Mutating a nanobody against a CHY-type domain protein

The target is a CHY-type domain-containing protein from Chloroflexota.

Target sequence: MRATCQYRKRLSRCHRAAIAACVFCGRTFCPEHGLHYDDESDVCLREVCQAKRQDLVAHLAWRQAAIERSNRGFCGIPECDGERWGQCSKCHALFCERHLHDSEEKVRQGFAVFTRPASMCDHCLARNKLWSRR

Starting nanobody, numbered sequentially along the chain: QVQLQESGGGLVQPGGSLRLSCAASGSIDGIIVMGWYRQVPGKERELVATITDDGETNFADSARGRFTISRGNAKNTVYLQMNNLKPEDTAVYYCWSFDPYDAGQVTWGQGTQVTVSS

Computed backbone of the complex, before any changes:
């Protein structure tokens, strides 16, 4: 058997040959268990990976707008008139003190994972729950 | 942004071995998957192997049992060890990576030629 597709449902496994690997989880999939997007990214049908794809597209638009606002002297949050105070470690836009929070980030060095202090805007903090899922 | 630099390709006889390297530089902390595809001119790219940021590896059937993928101590280098090479393994091998935090794009290396011929 030449099947390498790693798509699984509760009581069944795919037996087809894999043609691509998911950019979010690395698992391999056949043409029926994943999607190829216009930006050449390949994403499997796992709910978490599809959710990450949707979140990523929205995030990139957010990041562009937030950086543009912060470059014009405002907090990166839409409709906020606050003065820029600090930079988000994730999106790199500038935010006022009310919209920038102390947090932690995980850093990988080889197989080791450790944490260090970071500053994150509300938008990037809200993304942590989804992006911590495997 | 991420830059990928591949090395280790070359000419080898059937049954031989090669070790490809892919060194990532730039904003590498956000890379969550790296791996290898290969392409024969006139054909579509073919998956070879992947490795995740937590060390999970996956392989295409053509590579299973003959190839291994690993991460170096420097954390920014991925290796593809190819053993028992066959003429069918002749291709340009491309390293790729994905970082959802920087540009949110797949990054490709320049490719390295592997030729298996007597």
């Amino acid at each position: 058997m030449r099947a390498t597709c790693q798509y699984r449902k509760r009581l069944s496994r795919c037996h087809r040959a894999a043609i691509a690997a998911c950019v979010f989880c690395g698992r391999t999939f056949c043409p029926e268990h994943g999607l190829h997007y216009d930006d050449e990214s390949d994403v499997c049908l796992r709910e978490v990976c599809q959710a990450k794809r949707q979140d990523l597209v929205a995030h990139l638009a957010w990041r562009q707008a937030a950086i543009e606002r912060s470059n014009r002297g405002f907090c990166g949050i839409p409709e906020c008139d606050g003065e820029r105070w600090g930079q988000c470690s994730k999106c790199h836009a500038l935010f006022c003190e009310r919209h920038l929070h102390d947090s932690e980030e995980k850093v990988r060095q080889g197989f080791a994972v450790f944490t260090r202090p970071a500053s994150m805007c509300d938008h990037c903090l809200a993304r942590n729950k989804l992006w911590s899922r495997r | 942004q991420v830059q990928l630099q591949e090395s280790g390709g070359g000419l080898v006889q059937p049954g031989g071995s090669l070790r490809l390297s892919c060194a990532a530089s730039g904003s590498i902390d956000g890379i969550i998957v790296m791996g290898w595809y290969r392409q024969v001119p006139g054909k579509e790219r073919e998956l070879v192997a992947t490795i995740t940021d937590d060390g999970e590896t996956n392989f295409a059937d053509s590579a299973r049992g003959r190839f291994t993928i690993s991460r170096g101590n420097a954390k920014n280098t991925v290796y593809l060890q190819m053993n028992n090479l066959k003429p069918e393994d002749t291709a340009v091998y491309y390293c790729w990576s994905f970082d959802p935090y920087d540009a949110g794009q797949v990054t490709w290396g320049q490719g390295t030629q592997v030729t298996v011929s007597s």

All structures and effects on binding described here are a model's predictions, plausible but not measured.

The first trial makes Thr52Ser + Asn58Asp in the starting design, the initial reference. Once these mutations are made, the binder is predicted to grip the target more loosely. In the CDR2 loop, Asn58 hydrogen-bonds to target Gln6 and the Gly26 backbone, whereas Asp58 turns to target Thr28 and the binder shifts. Position 52 makes little contact either way, so Asp58 is the likelier cause, though it is not isolated.

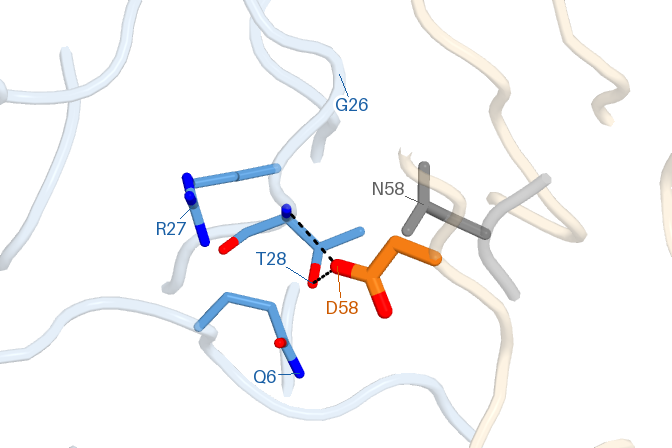
Asn58Asp, with the old side chain gray, the new one orange, and target Gln6, Gly26, Arg27 and Thr28 blue. These views use one predicted model apiece and draw its polar contacts as dashes; the text counts only contacts that most of the models share.

Should the binder carry Trp96Tyr + Asp102Ser in CDR3, its affinity is expected to fall. Trp96 rests against target Val23, while the smaller tyrosine finds no lasting contact. Ser102 gives up only a glancing approach to target Leu60 and Arg63, which suggests that the lost hydrophobic packing matters more.

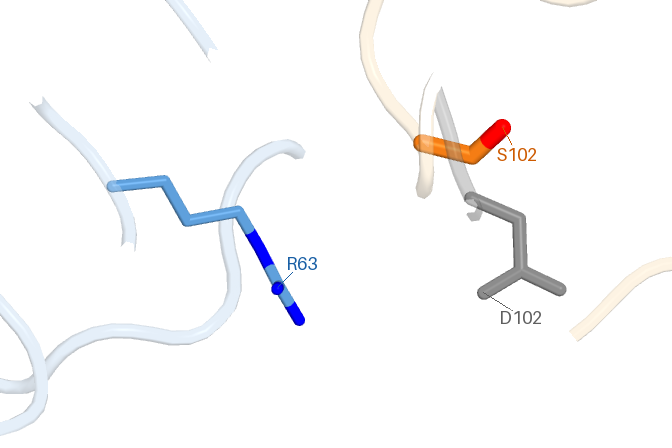
Asp102Ser with target Arg63.

With Asn58Gln + Phe98Arg, the modelled complex appears far less stable than the reference. Phe98 in CDR3 ordinarily lies on target Val23, Phe24 and Leu56, a nonpolar patch likely to suit arginine poorly. The mutant cannot be placed reliably, however, so there are no new contacts from which to judge either mutation.

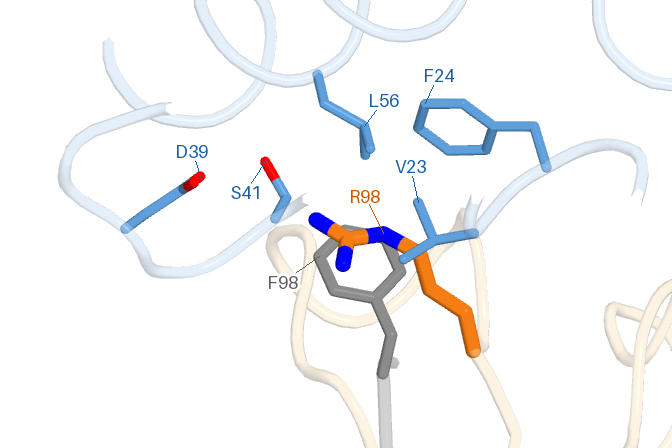
Phe98Arg with target Val23, Phe24, Asp39, Ser41 and Leu56.

Ala103Ile, compared with the reference, is predicted to leave affinity about the same. Both side chains only graze target Leu60, so extra bulk at this CDR3 position apparently finds little to bury. The mutation is not kept.

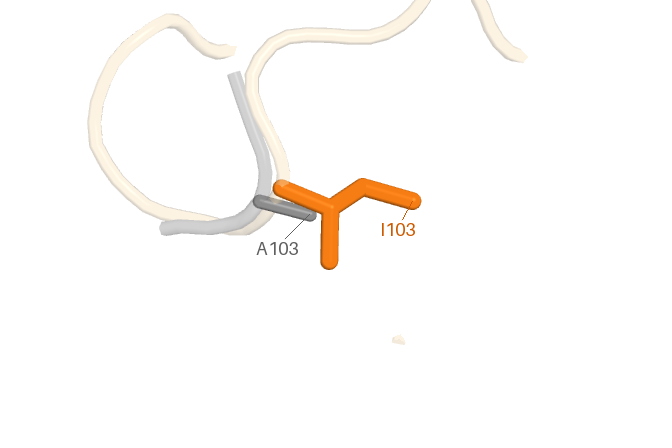
Ala103Ile, with no target residue near enough to draw.

Once Val33Phe is made in CDR1, the predicted grip is far looser. Valine fits against target Val23 and Gly26. Phenylalanine reaches target Val23 and Phe24, but the binder moves, its Ile32 leaving target Phe24 and its Thr50 losing a hydrogen bond to the target Gly26 backbone. The site seems too tight for a ring.

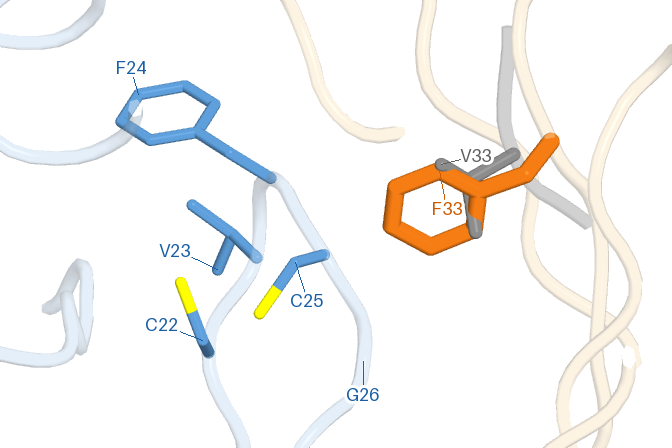
Val33Phe with target Cys22 through Gly26, the old binder laid onto the new pose.

Should the binder carry Ile32Leu + Phe98Leu, its computed affinity will fall sharply. Position 32 trades target Phe24 for Trp131, and position 98 keeps target Phe24 but loses Val23 and Leu56. As the pose changes, framework Tyr37 loses its hydrogen bond to the target Ala21 backbone. Both mutations preserve hydrophobicity, so shape probably matters too.

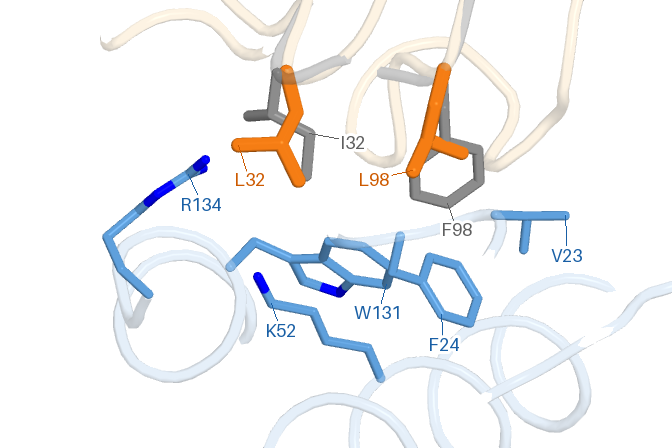
Ile32Leu + Phe98Leu with target Val23, Phe24 and Trp131, the old binder laid onto the new pose.

Carrying Asn58Thr, the binder forms a complex that appears less stable in the model. Threonine lies against target Gly26, Arg27 and Thr28 without asparagine's hydrogen bonds, perhaps because it is too short to reach Gln6. The shifted binder gains CDR1 hydrogen bonds to target Glu105, Lys106 and Arg108, but its Tyr37 releases target Ala21.

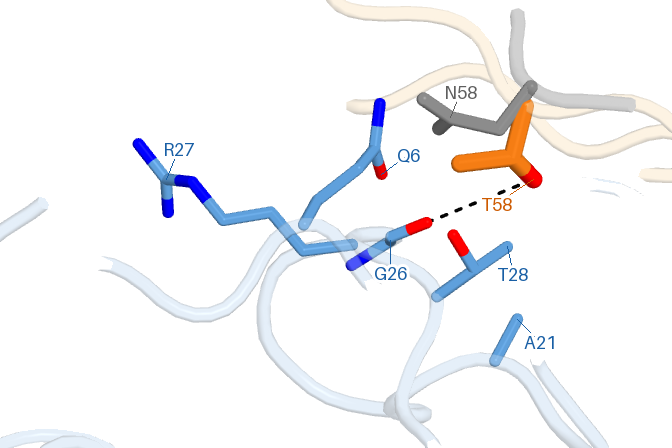
Asn58Thr with target Gln6, Gly26, Arg27 and Thr28.

Asn58Leu + Trp96Lys is predicted to reduce affinity greatly. Leu58 moves away from target Gln6 to Ala20, Ala21 and Thr28, while Lys96 exchanges packing against target Val23 for a hydrogen bond to the Glu40 backbone. Framework Leu47 loses target Ala21 and Thr28, as though the new leucine had displaced it, although either mutation could drive the shift.

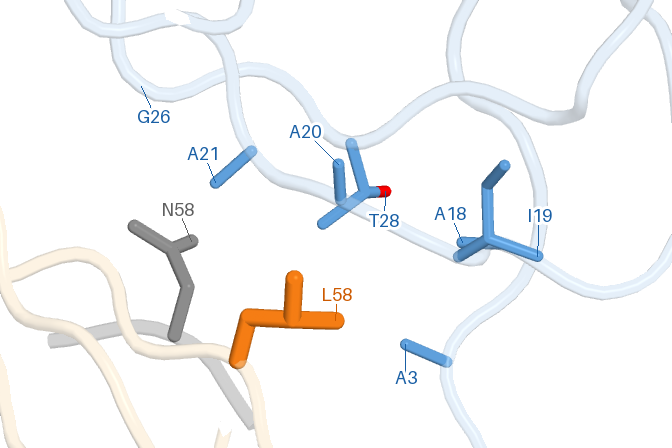
Asn58Leu with target Ala20, Ala21, Gly26 and Thr28.

Once Thr50Gln is made in CDR2, the binder is expected to hold the target more loosely. The side chain's hydrogen bond moves from the backbone of target Gly26 to that of Cys22. The longer glutamine seems to push the binder out of register, separating its Ile32, Val33 and Tyr37 from target Phe24, Val23 and Ala21, respectively.

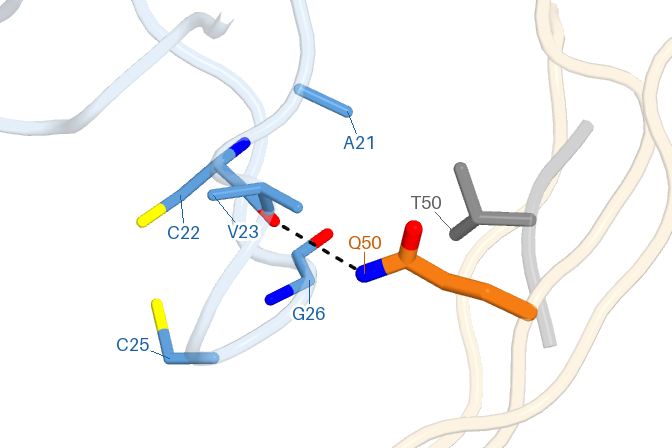
Thr50Gln with target Ala21, Cys22, Val23, Cys25 and Gly26.

Should the binder carry Gly104Tyr, its predicted affinity will drop. This CDR3 glycine skims target Leu56 and Leu60, yet tyrosine settles on neither. The binder shifts and its Tyr37 again loses target Ala21. The loop may lack room for the ring or change shape to accept it.

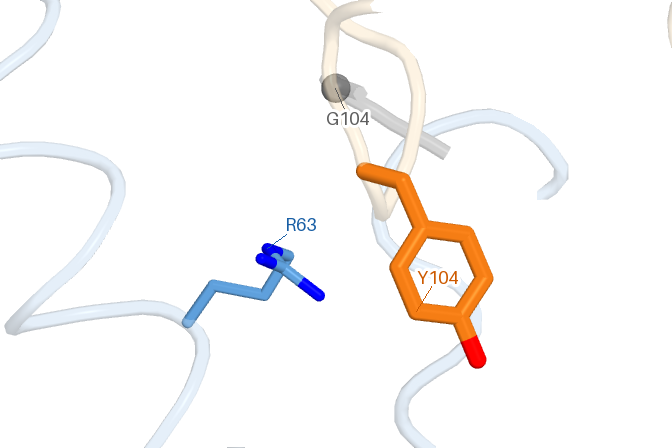
Gly104Tyr with target Arg63, the old binder laid onto the new pose.

With Ile32Tyr + Trp96Ala, the computed complex appears less stable than the reference. Tyr32 leaves target Phe24 to hydrogen-bond with Lys52 and lean on Trp131, and Ala96 no longer reaches target Val23. The new contacts in this altered pose apparently do not repay those lost on the nonpolar patch.

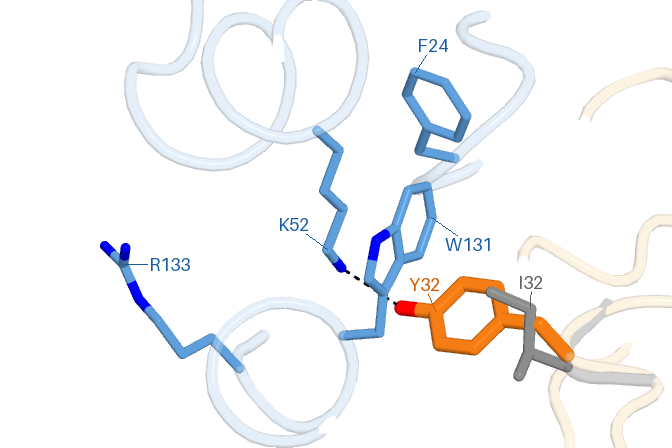
Ile32Tyr with target Phe24, Lys52 and Trp131, the old binder laid onto the new pose.

Asn58Tyr, compared with the reference, is predicted to enhance affinity. In place of asparagine's hydrogen bonds, the ring spreads across target Gln6, Gly26 and Arg27, and the pose holds. Aspartate, threonine and leucine all lose target Gln6, so tyrosine may succeed by keeping that reach while covering more surface. This design becomes the reference.

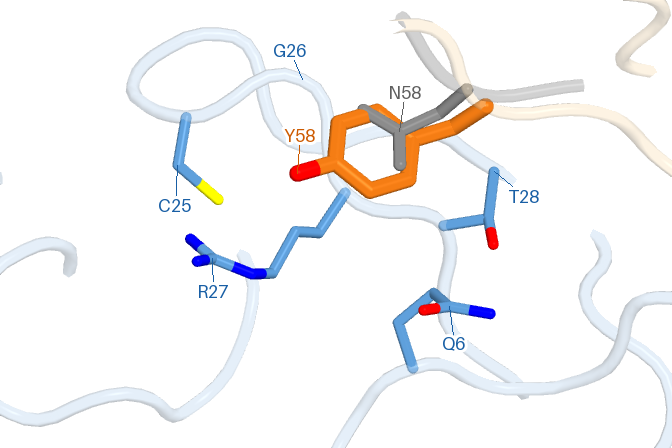
Asn58Tyr with target Gln6, Gly26 and Arg27.

Once Phe98Ile + Pro100Tyr is made, the modelled grip loosens. Tyr100 keeps proline's contact with target Trp131 and adds hydrogen bonds to Asn128 and, through its own backbone, Arg127. Ile98, however, retains target Val23 without Phe24, and the binder slides, parting its Tyr37 from target Ala21. These losses presumably outweigh the gains.

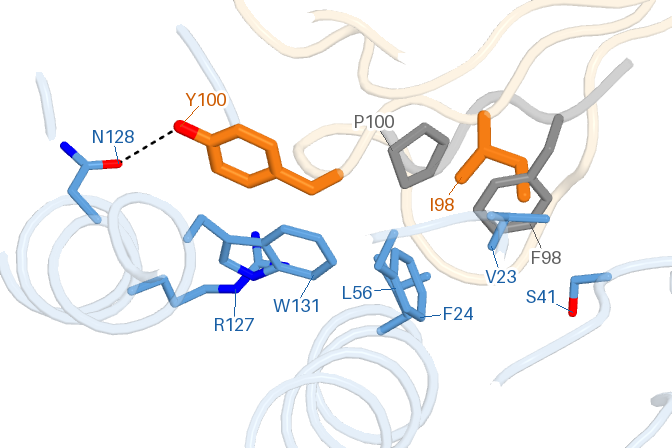
Phe98Ile + Pro100Tyr with target Val23, Phe24, Arg127, Asn128 and Trp131.

Should the binder carry Thr52Asn + Val106Leu, its affinity is expected to rise. Where Thr52 only brushes target Cys25 and Gly26, Asn52 hydrogen-bonds to the Cys25 backbone. In CDR3, Val106 meets target Ser41, whereas the longer leucine reaches Val23 and Glu40. Binder Val33 also gains packing along target Val23 to Cys25. Either mutation may be responsible, and both join the reference.

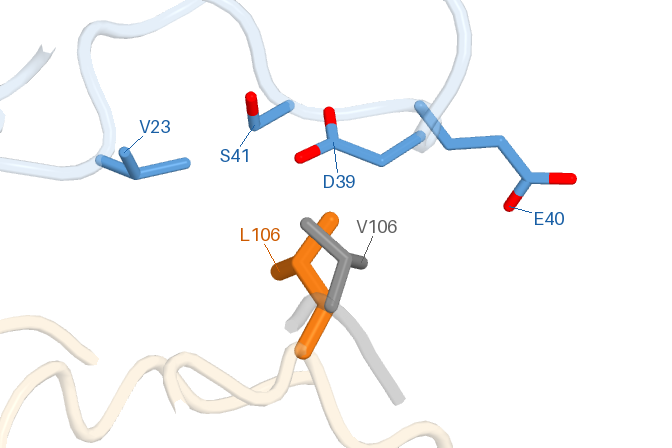
Val106Leu with target Val23, Asp39, Glu40 and Ser41.

Carrying Phe98Met, the binder gives a predicted complex less stable than this new reference. Methionine keeps target Val23 and Phe24 but misses Leu56, and binder Ile32 and Val33 both lose target Phe24. A flexible chain may support this cluster less well than the ring.

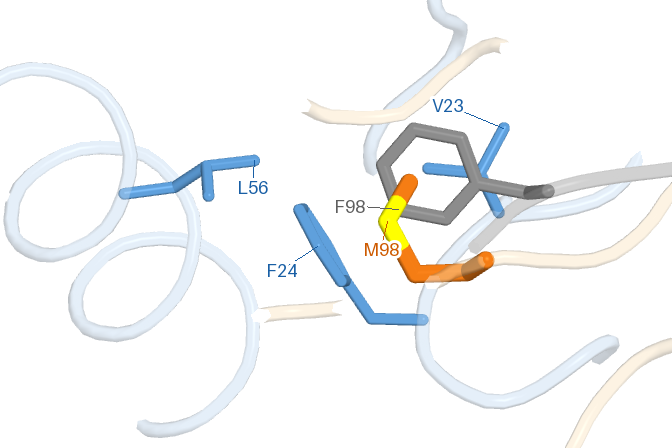
Phe98Met with target Val23, Phe24 and Leu56.

Phe98Met + Gln105Phe is predicted to reduce affinity relative to the reference. Gln105 in CDR3 has no stable partner, while Phe105 contacts target Phe24, Asp39, Arg53, Leu56 and Val57. Met98 exchanges target Leu56 for Trp131. Binder Ile32 and Val33 still lose target Phe24, which may be why so much added contact fails to compensate.

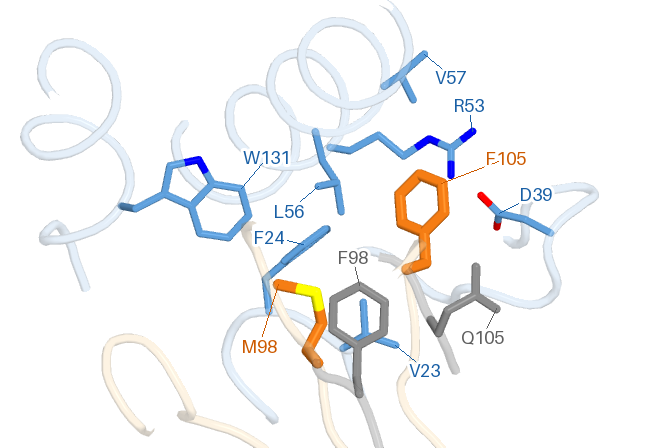
Phe98Met + Gln105Phe with target Val23, Phe24, Arg53, Leu56 and Trp131.

Once Val33Thr + Phe98Met + Gly104Pro + Gln105Phe is made, the binder is predicted to grip more tightly than the reference. Thr33, similar to valine in shape, stays against target Val23 and adds hydrogen bonds to the Val23 and Phe24 backbone. Met98 covers the same target pair, and Phe105 now lies on the target helix at Leu56, His59 and Leu60. Pro104 has no lasting contact but may stiffen the loop. Comparison with the previous trial points to Val33Thr, Gly104Pro or both, without separating them. All four mutations enter the reference.

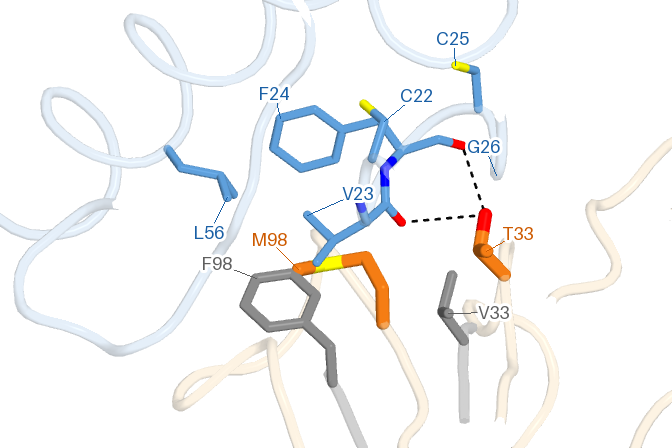
Val33Thr + Phe98Met with target Cys22 through Gly26 and Leu56.

Should the binder carry Gly26Phe + Asp29Tyr + Asp54Asn + Asp102Glu, its computed affinity will decline. Binder Gly26 pairs backbone to backbone with target Arg108, but Phe26 does not, and neighboring Ser27 and Ile28 lose their hydrogen bonds to target Glu105 and Lys106. Tyr29 lies against target Lys106, Val107 and Val113, removing a like charge near Glu105 but also a salt bridge to Lys90. Asn54 reduces a salt bridge with target Arg134 to a hydrogen bond, and Glu102 loses aspartate's hydrogen bond to target His92. Any of these could contribute, and none is kept.

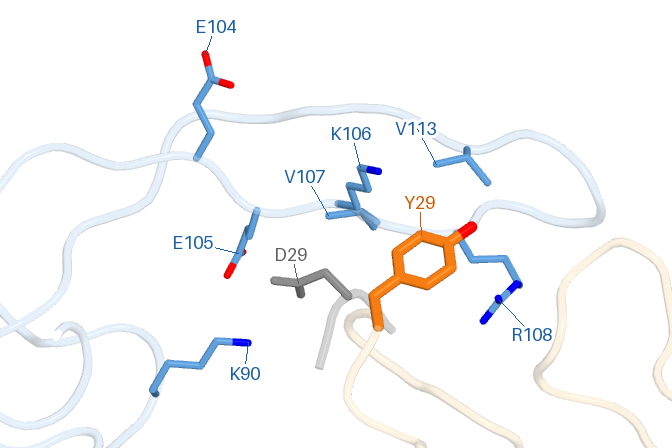
Asp29Tyr with target Lys90, Glu105, Lys106, Val107 and Val113.

The best design is therefore Val33Thr + Thr52Asn + Asn58Tyr + Phe98Met + Gly104Pro + Gln105Phe + Val106Leu. It is predicted to bind far better than the starting nanobody, through a confidently modelled interface.

Final sequence: QVQLQESGGGLVQPGGSLRLSCAASGSIDGIITMGWYRQVPGKERELVATINDDGETYFADSARGRFTISRGNAKNTVYLQMNNLKPEDTAVYYCWSMDPYDAPFLTWGQGTQVTVSS

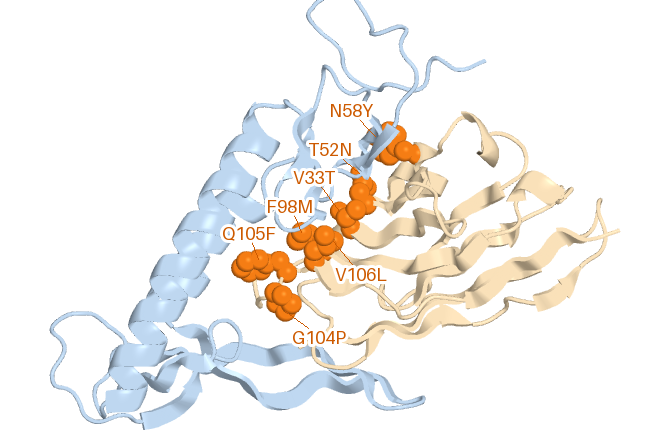
The final complex, with the target pale blue, the binder pale orange and the mutated side chains as orange spheres.

The predictions favor a binder that covers target Val23 and Phe24 with nonpolar side chains while hydrogen-bonding to the target backbone from Ala21 to Gly26. Binder Ile32, Trp96 and Phe98 supply the cover, with Met98 favored only alongside Thr33, Pro104 and Phe105. Binder Tyr37 and the compact polar residues Thr33, Thr50 and Asn52 supply the hydrogen bonds.

Around this center, the favored design places an aromatic ring at 58 against target Gln6, another at 105 against the target helix, and leucines at 47 and 106 against target Ala20 and Glu40, respectively. It keeps aspartates at 29, 54 and 102 for target Lys90, Arg134 and His92, and pairs the CDR1 backbone with the target strand at Lys106 and Arg108.

The predictions disfavor rings as large as phenylalanine at binder position 33 or tyrosine at 104, glutamine at 50 and threonine at 58. In the combinations tried, they also disfavor replacing Trp96 or putting a charged or branched side chain at 98. Above all, they advise against gaining peripheral contacts by a shift in pose that gives up the central ones.